# Fitting a nanobody to a mixed surface on DinB

How can one binder satisfy greasy side chains, charged groups and exposed backbone all at once? That is the problem posed by this site on damage-inducible protein DinB from Bacteroidota, where helices, strands and loops meet. Burying nonpolar surface is generally favorable, but polar groups that give up water need new partners.

Target sequence, possibly one domain of the protein: MIKKALLGEFLHEAENTRKILKAIPDSALDWKPSEKNWTTGQLASHIAEVYNWYEPTFNQDTFDMGAYKYDKGDISKTENILAKFEENVANAQKALENSDENTYFNEWKMEMNGNILFPPSPKIQVIRGFLYNHLYHHRGELVVYLRSTGNKVPGLYGPTADDKI

Starting nanobody: QVQLVESGGGLVQAGGSLRLSCAASESLFGDSIMGWFRQAPGPEREFVATIDLGTGATYYRNSVKGRFTISRDNAKNTVYLQMNNMKPEDTAVYYCAAVVFDPGKTGEPKMYWGQGTQVTVSS

Predicted structure:
């Protein structure tokens, strides 16, 4: 029940994320709103990276950041970011499909080198906040980046100003 | 190299309040995690509170929940710990820490520590 709903949401929202990532022209990738913000390429690459957190969240009780390594690849081209996104989404889908929903109310924590970063809390709460809501937050930011660089924004939940009626 | 500078420690009577500050030497990008840890004589350094700088989500050790509040001021690259209704068992050296993610590079997250600030709660 819960797993089937999460998988359905995952598949639908991954397609929405794909649409937004595909809308990024290479010329927009170095733009940022301020020195205190990620560039478009960094934000897009981070969105792709969150999908790598599905396996340790769904299928483990502790995520050890000290053992974590990420490979962003060349973020100066949208096609490279998309390739990382597709690889990571495929792995995340498998992680979710292989997960045991009887464990979703078990405790989960994040650490680094023995130091607690996120204390034990119900895995389902972590799945919602750390994975799903986190992606939607950043995707919302990316929409603003596209508009700020004069680019078309795909319709995700309904028509946008860029859609013709 | 991120440098973290704590301030606001000192002596307070039981039931009192203190506010700790931790200023980062540079802007930390979203999804970096900042927080507070403490060490009293004898016990290991223990988790107090953390904040996810990307989402704003906050986390607390159970014994401080409802008394301590972690918050941030992104314009100042600063994280605060408001400590209310303090108890003698809150006496410790408080350390600021940051786990930094660099979304533009391949690598591993790095963890940085401040030098600590003493907090003493008298009866």
């Amino acid at each position: 029940m819960i797993k089937k709903a999460l998988l359905g949401e995952f598949l639908h929202e991954a397609e929405n994320t794909r649409k937004i990532l595909k809308a990024i022209p290479d010329s927009a990738l170095d733009w940022k709103p301020s020195e205190k913000n990620w560039t478009t390429g960094q934000l897009a690459s981070h969105i792709a990276e969150v999908y790598n957190w599905y396996e340790p969240t769904f299928n483990q009780d502790t995520f050890d950041m000290g053992a974590y390594k990420y490979d962003k690849g060349d973020i100066s081209k949208t096609e490279n970011i998309l390739a990382k996104f597709e690889e990571n989404v495929a792995n995340a889908q498998k992680a979710l499909e292989n997960s045991d929903e009887n464990t979703y109310f078990n405790e989960w924590k994040m650490e680094m080198n023995g130091n607690i970063l996120f204390p034990p809390s119900p895995k389902i709460q972590v799945i919602r906040g750390f994975l799903y809501n986190h992606l939607y937050h950043h995707r919302g930011e990316l929409v603003v980046y596209l508009r700020s660089t004069g680019n078309k924004v795909p319709g995700l939940y309904g028509p946008t100003a860029d859609d013709k009626i | 190299q991120v440098q973290l500078v704590e301030s606001g420690g000192g002596l307070v009577q039981a039931g009192g309040s203190l506010r700790l500050s931790c200023a980062a030497s540079e802007s930390l990008f979203g999804d970096s995690i900042m927080g507070w840890f403490r060490q009293a004589p004898g016990p290991e350094r223990e988790f107090v509170a953390t904040i996810d700088l990307g989402t704003g989500a906050t986390y607390y050790r159970n014994s401080v929940k409802g008394r301590f509040t972690i918050s941030r001021d992104n314009a100042k690259n600063t994280v605060y710990l408001q400590m209310n209704n303090m108890k003698p068992e809150d006496t410790a050296v408080y350390y600021c820490a940051a786990v930094v993610f660099d979304p533009g590079k391949t690598g591993e997250p790095k963890m940085y520590w401040g030098q600590g600030t003493q907090v003493t709660v008298s009866s």

All structures here are computed, and every outcome reflects a predicted interface score, not a measured affinity. Numbering runs sequentially along each chain, without an antibody scheme. Each variant mutates the binder and is compared with the best design so far.

## 1. Positions 29 and 31

Q: What does F29→Y/D31→N do in CDR1?

A: It scores level with the start, which stays. Y29 gains a hydrogen bond to target E141, while N31 loses the aspartate's bonds to target H46, H134 and H138. Gain and loss may cancel, or neither may matter much.

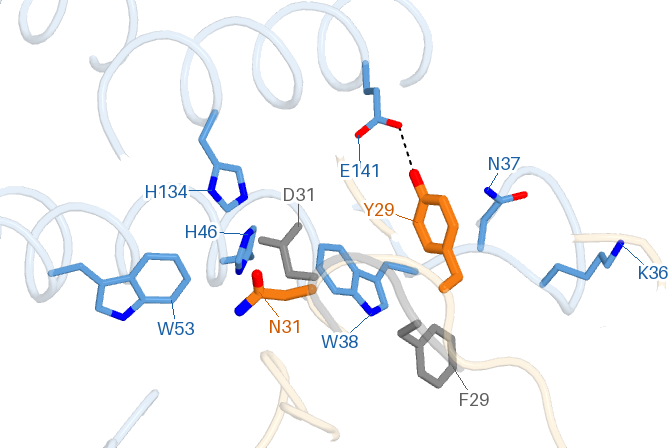
F29→Y/D31→N near target W38, H46 and E141, with old side chains gray, new ones orange and target residues blue. These views use one predicted model apiece and draw its polar contacts as dashes; the text counts only contacts that most of the models share.

## 2. Positions 57, 104 and 108

Q: How does A57→R/G104→S/E108→R, spanning CDR2 and CDR3, fare?

A: It comes out ahead in the prediction and is carried forward. R57 reaches target G129, and S104 grazes target Q42. R108 hydrogen-bonds to the backbone of target G66, although it brings positive charge near target K69. The added contacts may outweigh that repulsion, but no single mutation can be credited.

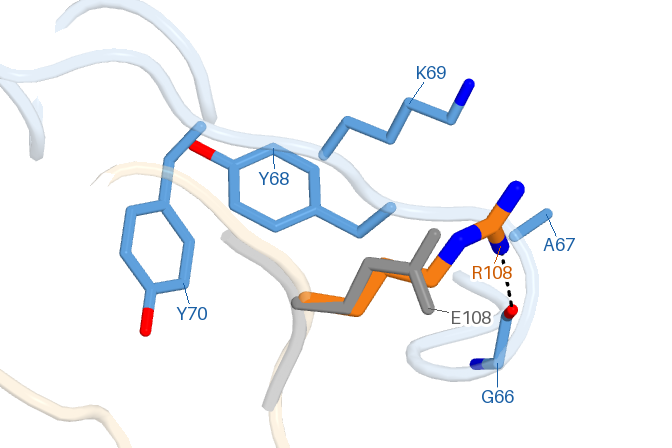
E108→R beside target G66 and K69.

## 3. Positions 55 and 59

Q: What follows from T55→Q/Y59→L in CDR2?

A: The variant scores below the best design so far. Q55 adds contact with target H137, and L59 still meets target F118 and P119. However, binder I33, T50 and R57 all lose packing, suggesting that the smaller leucine or longer glutamine unsettles its neighbors.

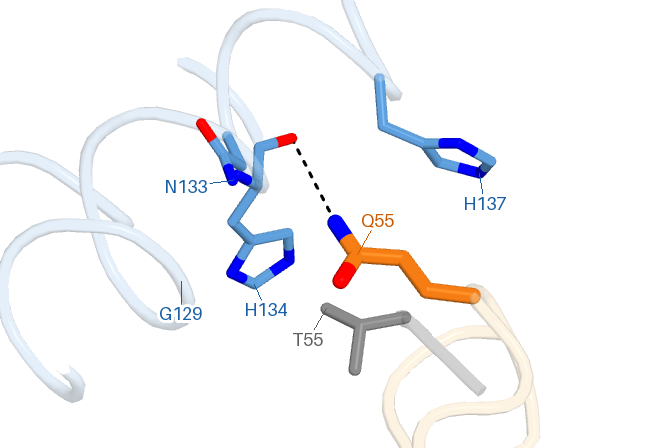
T55→Q near target H134 and H137.

## 4. Positions 59 and 107

Q: What about Y59→V/G107→A, in CDR2 and CDR3?

A: Predicted binding is much weaker. A107 preserves the backbone hydrogen bond with target Y70, but V59 no longer reaches target F118, and other CDR2 contacts disappear. Losing the aromatic ring is a plausible cause, though alanine could also strain the loop.

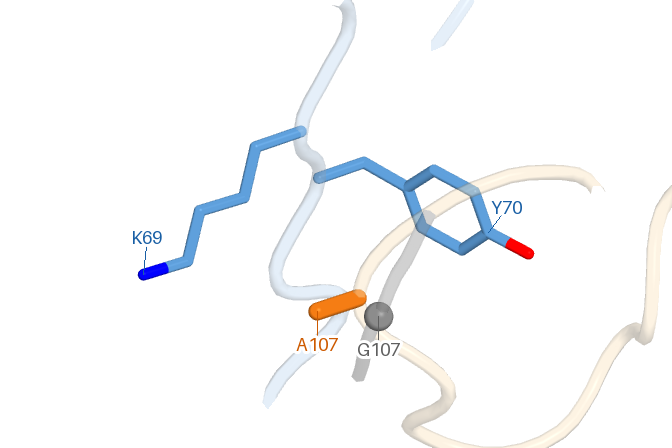
G107→A beside target K69 and Y70.

## 5. Position 106

Q: Does removing a methyl group with T106→S in CDR3 matter?

A: The variant is predicted to bind more tightly and becomes the best design so far. Serine keeps the hydrogen bond to target D71 and recovers one to the target K72 backbone, which threonine made in the starting design. An unbranched side chain probably positions its hydroxyl more easily.

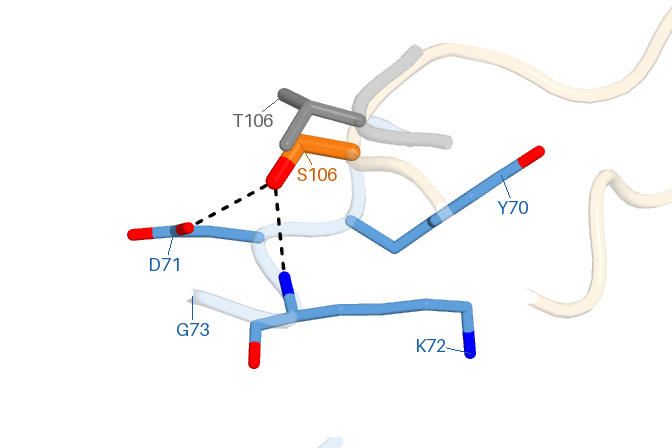
T106→S beside target D71 and K72.

## 6. Positions 31, 50 and 106

Q: What happens with an aromatic in each CDR, D31→F/T50→Y/S106→Y?

A: The variant falls far behind in the prediction. It cannot be placed reliably on the target, so its contacts are unknown. The replaced residues hydrogen-bonded to target H46, L117 and D71, among others, and bulky rings may not fit those spaces.

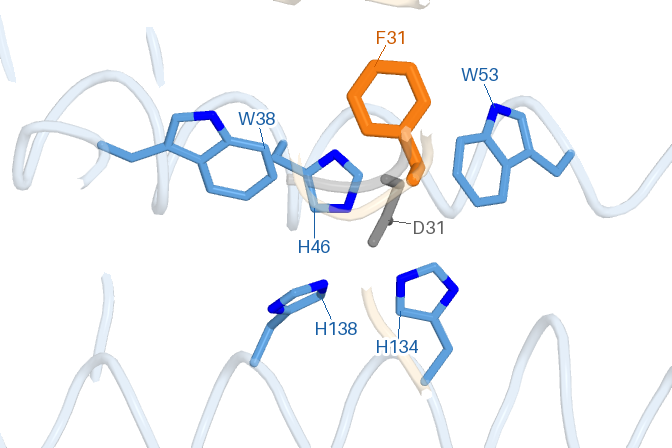
D31→F with target W38, H46 and H134.

## 7. Positions 29 and 30

Q: What if F29→N/G30→F shifts a ring along CDR1?

A: The score is essentially unchanged, and the variant is set aside. F30 takes over the packing against target N37 and W38, while N29 retains only W38. This patch seems to accept a ring from either position.

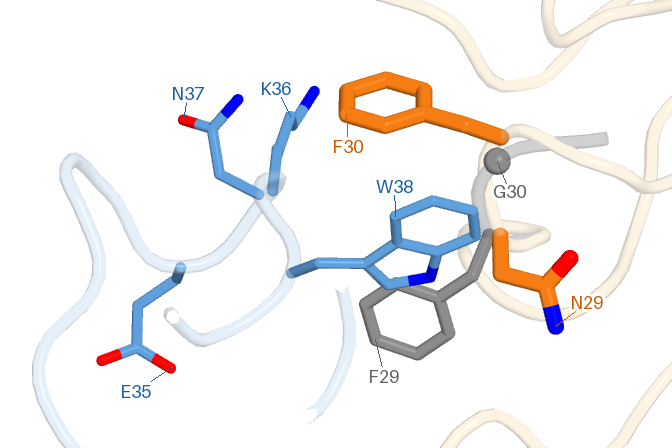
F29→N/G30→F beside target N37 and W38.

## 8. Position 30

Q: How does G30→D change things in CDR1?

A: It scores about the same and is not kept. Aspartate rests against target W38, which glycine only brushed, but approaches the negative target E141. Extra contact may offset repulsion.

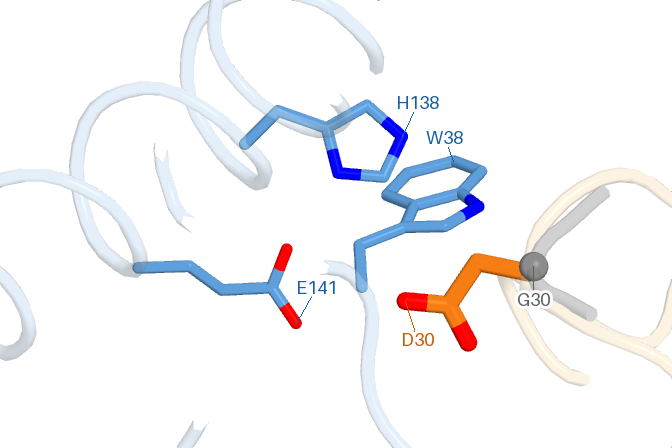
G30→D near target W38 and E141.

## 9. Position 109

Q: What is the effect of P109→A in CDR3?

A: The prediction hardly moves, so proline stays. Alanine keeps contact with target M65 and M112 but loses Y68 and Y70. Binder R108 gains a hydrogen bond to the target A67 backbone and eases away from K69's charge, perhaps compensating.

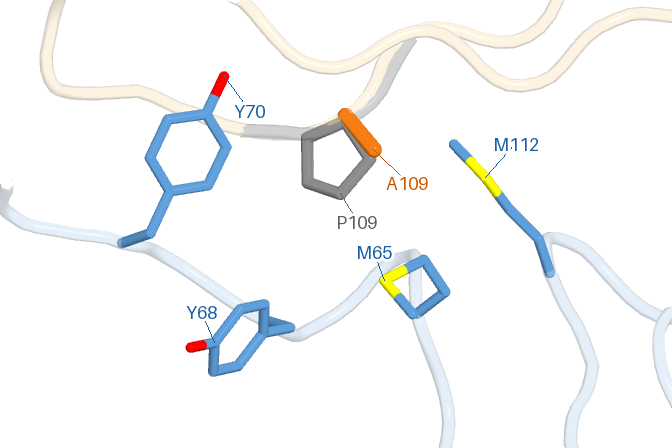
P109→A among target M65, Y68, Y70 and M112.

## 10. Positions 29, 103 and 108

Q: Where does F29→N/P103→Y/R108→I, in CDR1 and CDR3, land?

A: It scores far below the best design so far. Y103 makes new contacts, including hydrogen bonds to target H46 and K72. Yet N29 loses target N37, I108 only skims target Y68 and K69, and binder S104 loses its hydrogen bond to target Q42. Replacing the rigid proline may distort CDR3, though the effects cannot be separated.

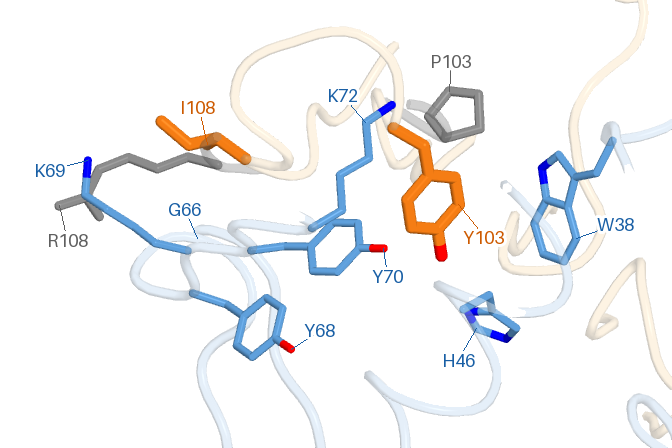
P103→Y and R108→I near target H46, K69 and Y70.

## 11. Position 101

Q: What does a larger ring, F101→W, do in CDR3?

A: It roughly ties in the prediction, and phenylalanine remains. Tryptophan keeps target Y70 and trades M65 for H46 and W53. The pocket apparently accommodates either aromatic.

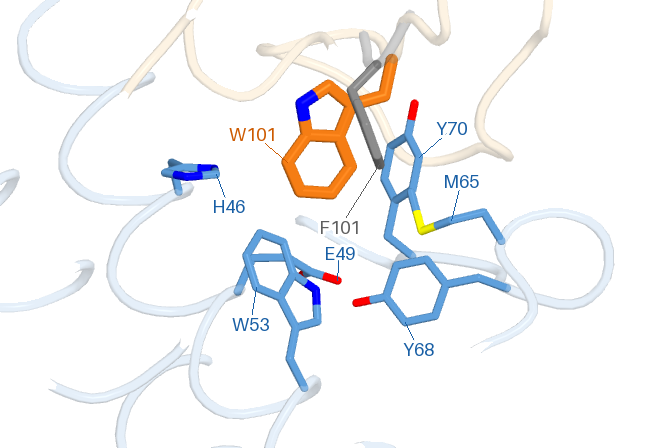
F101→W among target H46, W53, M65 and Y70.

## 12. Position 102

Q: How does D102→G fare in CDR3?

A: It is predicted to bind more weakly. The backbone hydrogen bond to target Y70 disappears, as do the bonds from binder S104 to target Q42 and binder S106 to target K72. Glycine's flexibility may loosen the loop, so even backbone contacts can depend on a side chain.

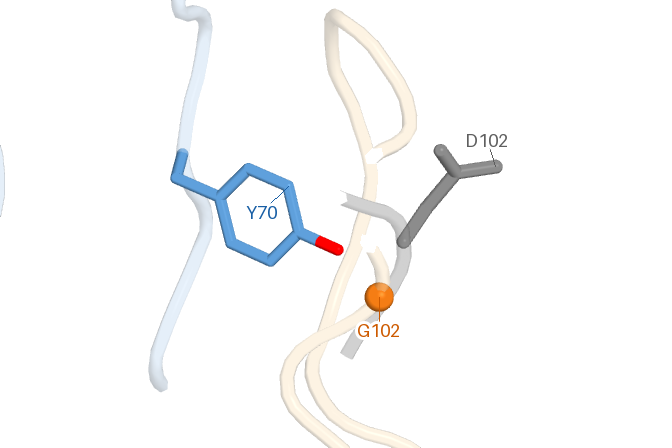
D102→G beside target Y70.

## 13. Positions 34 and 52

Q: What comes of M34→Q/D52→F, in CDR1 and CDR2?

A: This pair scores above the best design so far and replaces it. D52 had no lasting target contact, whereas F52 nestles against target F118, F130 and H134. Filling that aromatic patch is the likely benefit, although Q34, which stays off the interface, could contribute indirectly.

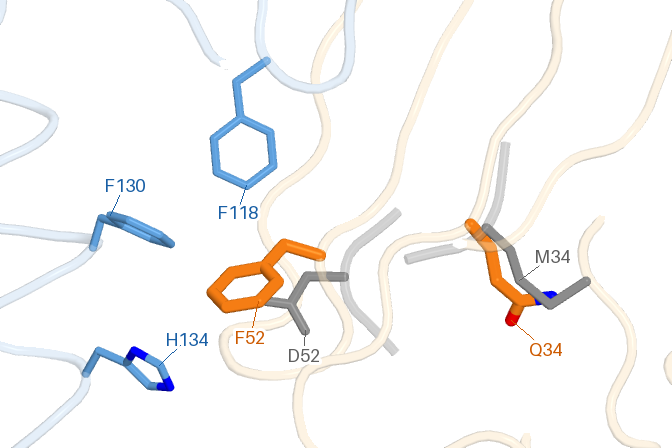
M34→Q/D52→F, shown with target F118, F130 and H134.

## 14. Position 106

Q: What does S106→M do in CDR3?

A: It comes out behind in the prediction. Methionine still touches target D71, but serine's hydrogen bonds to D71 and the K72 backbone are gone. Nonpolar contact seems a poor substitute for the hydroxyl.

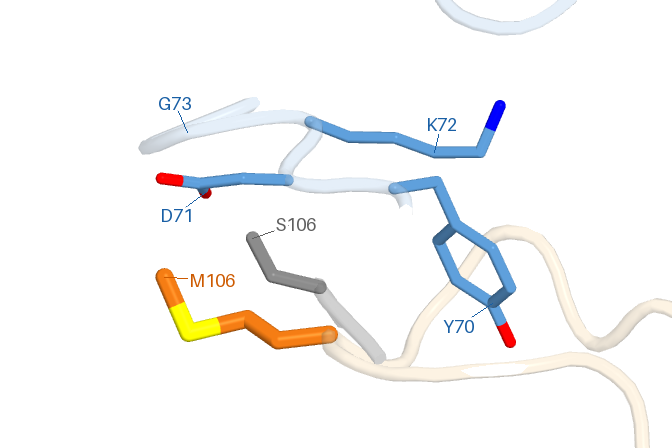
S106→M beside target D71 and K72.

## 15. Positions 106 and 108

Q: How do the CDR3 charge changes S106→R/R108→D play out?

A: The score drops steeply. R106 forms a salt bridge with target D71, and D108 hydrogen-bonds to the target Y70 backbone. But the bond to target K72 goes, binder F101 loses target Y68 and Y70, and binder D102 loses its backbone bond. The new pairings may come at the expense of the loop's fit.

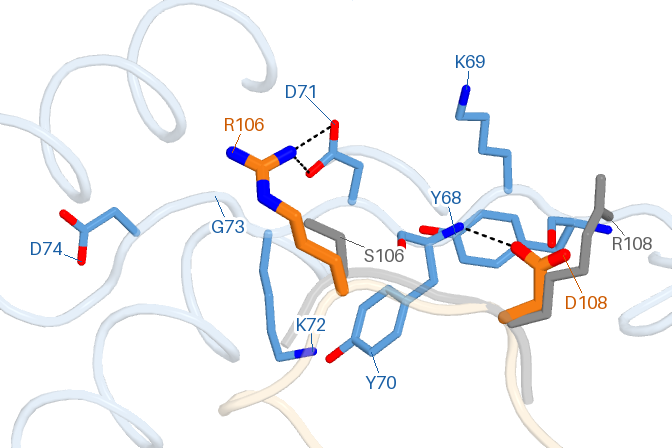
S106→R/R108→D along target K69, Y70 and D71.

## 16. Positions 104 and 108

Q: What about S104→G/R108→K in CDR3?

A: Predicted binding weakens. K108 lies against target K69 as arginine did, but G104 loses the hydrogen bond to target Q42, and binder F101 slips off target Y68 and Y70. Serine may help brace the loop, though lysine's role remains unresolved.

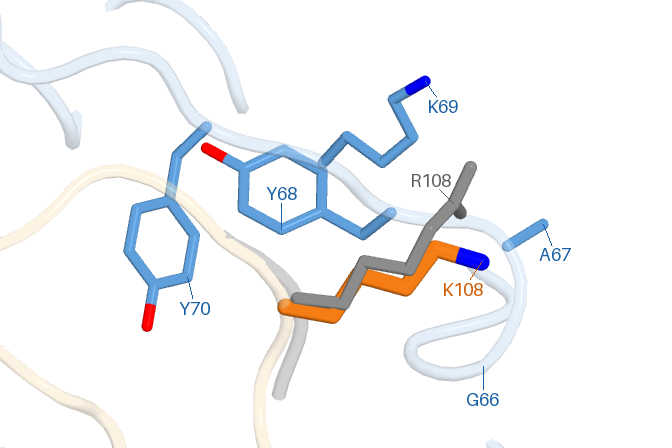
R108→K beside target Y68 and K69.

## 17. Positions 59, 99 and 102

Q: How does Y59→W/V99→R/D102→L, in CDR2 and CDR3, compare?

A: It finishes far behind in the prediction. W59 and L102 preserve their predecessors' contacts, while R99 adds target M65 to M112 and L117. The contacts alone do not explain the drop, but burying arginine's charge among nonpolar side chains could be costly.

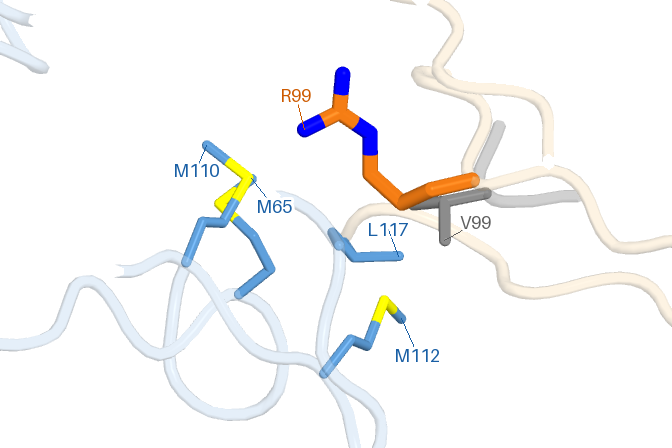
V99→R among target M65, M112 and L117.

## 18. Position 106

Q: What happens with S106→D in CDR3?

A: The variant is predicted to bind much more weakly. Aspartate loses the hydrogen bonds to target D71 and K72, merely grazing K69 and Y70, and binder D102 loses its backbone bond too. Repulsion from target D71 probably displaces the loop.

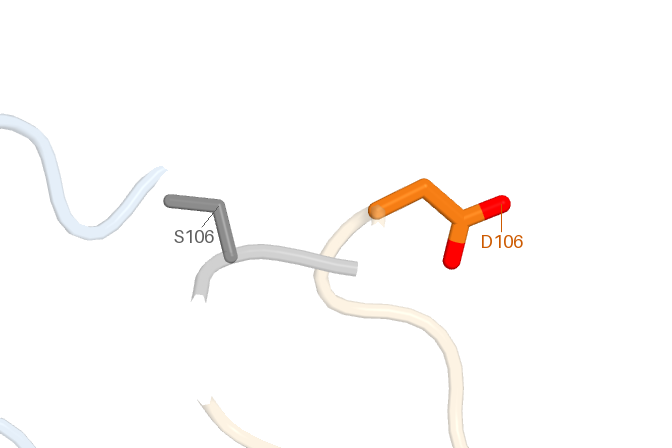
S106→D with the old binder overlaid on the new pose and no target residue near enough to draw.

## What DinB wants from a binder

The best design overall is variant 13, carrying M34→Q/D52→F/A57→R/G104→S/T106→S/E108→R. It scores far above the start, with a confidently predicted interface.

Final nanobody: QVQLVESGGGLVQAGGSLRLSCAASESLFGDSIQGWFRQAPGPEREFVATIFLGTGRTYYRNSVKGRFTISRDNAKNTVYLQMNNMKPEDTAVYYCAAVVFDPSKSGRPKMYWGQGTQVTVSS

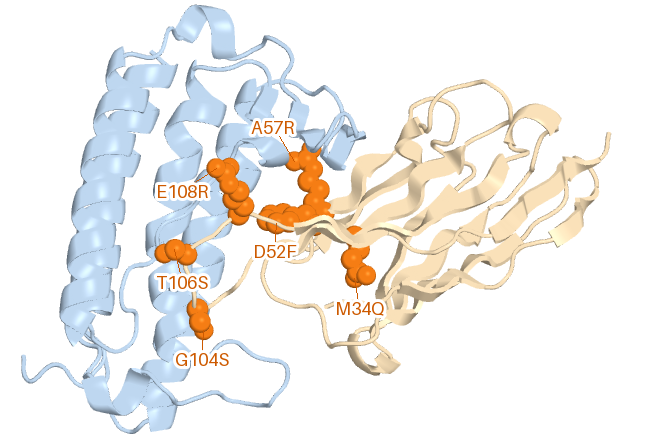
The whole final complex, with the target pale blue, the binder pale orange and side chains that differ from the start as orange spheres.

The predictions favor aromatics at binder positions 52, 59 and 101, facing the target's F118/F130/H134 patch, F118/P119 and Y70 respectively. Binder I33, V99 and framework F37 and F47 supply nonpolar packing around target M112 to P119, though only V99 of these was varied.

Along the target's Y70 to K72 loop, they favor a small hydroxyl at binder 106, with serine ahead of threonine, and retaining D102 with its backbone bond. Binder S104 and R108 belong to the preferred combination, although neither was tested alone. Positions 29, 30 and 109 appear more forgiving.

They disfavor methionine or aspartate at 106 and glycine at 102. Less certainly, because other mutations accompanied them, they argue against shrinking Y59, replacing P103, burying charge at 99 and putting bulky side chains where small polar ones hydrogen-bond to the target.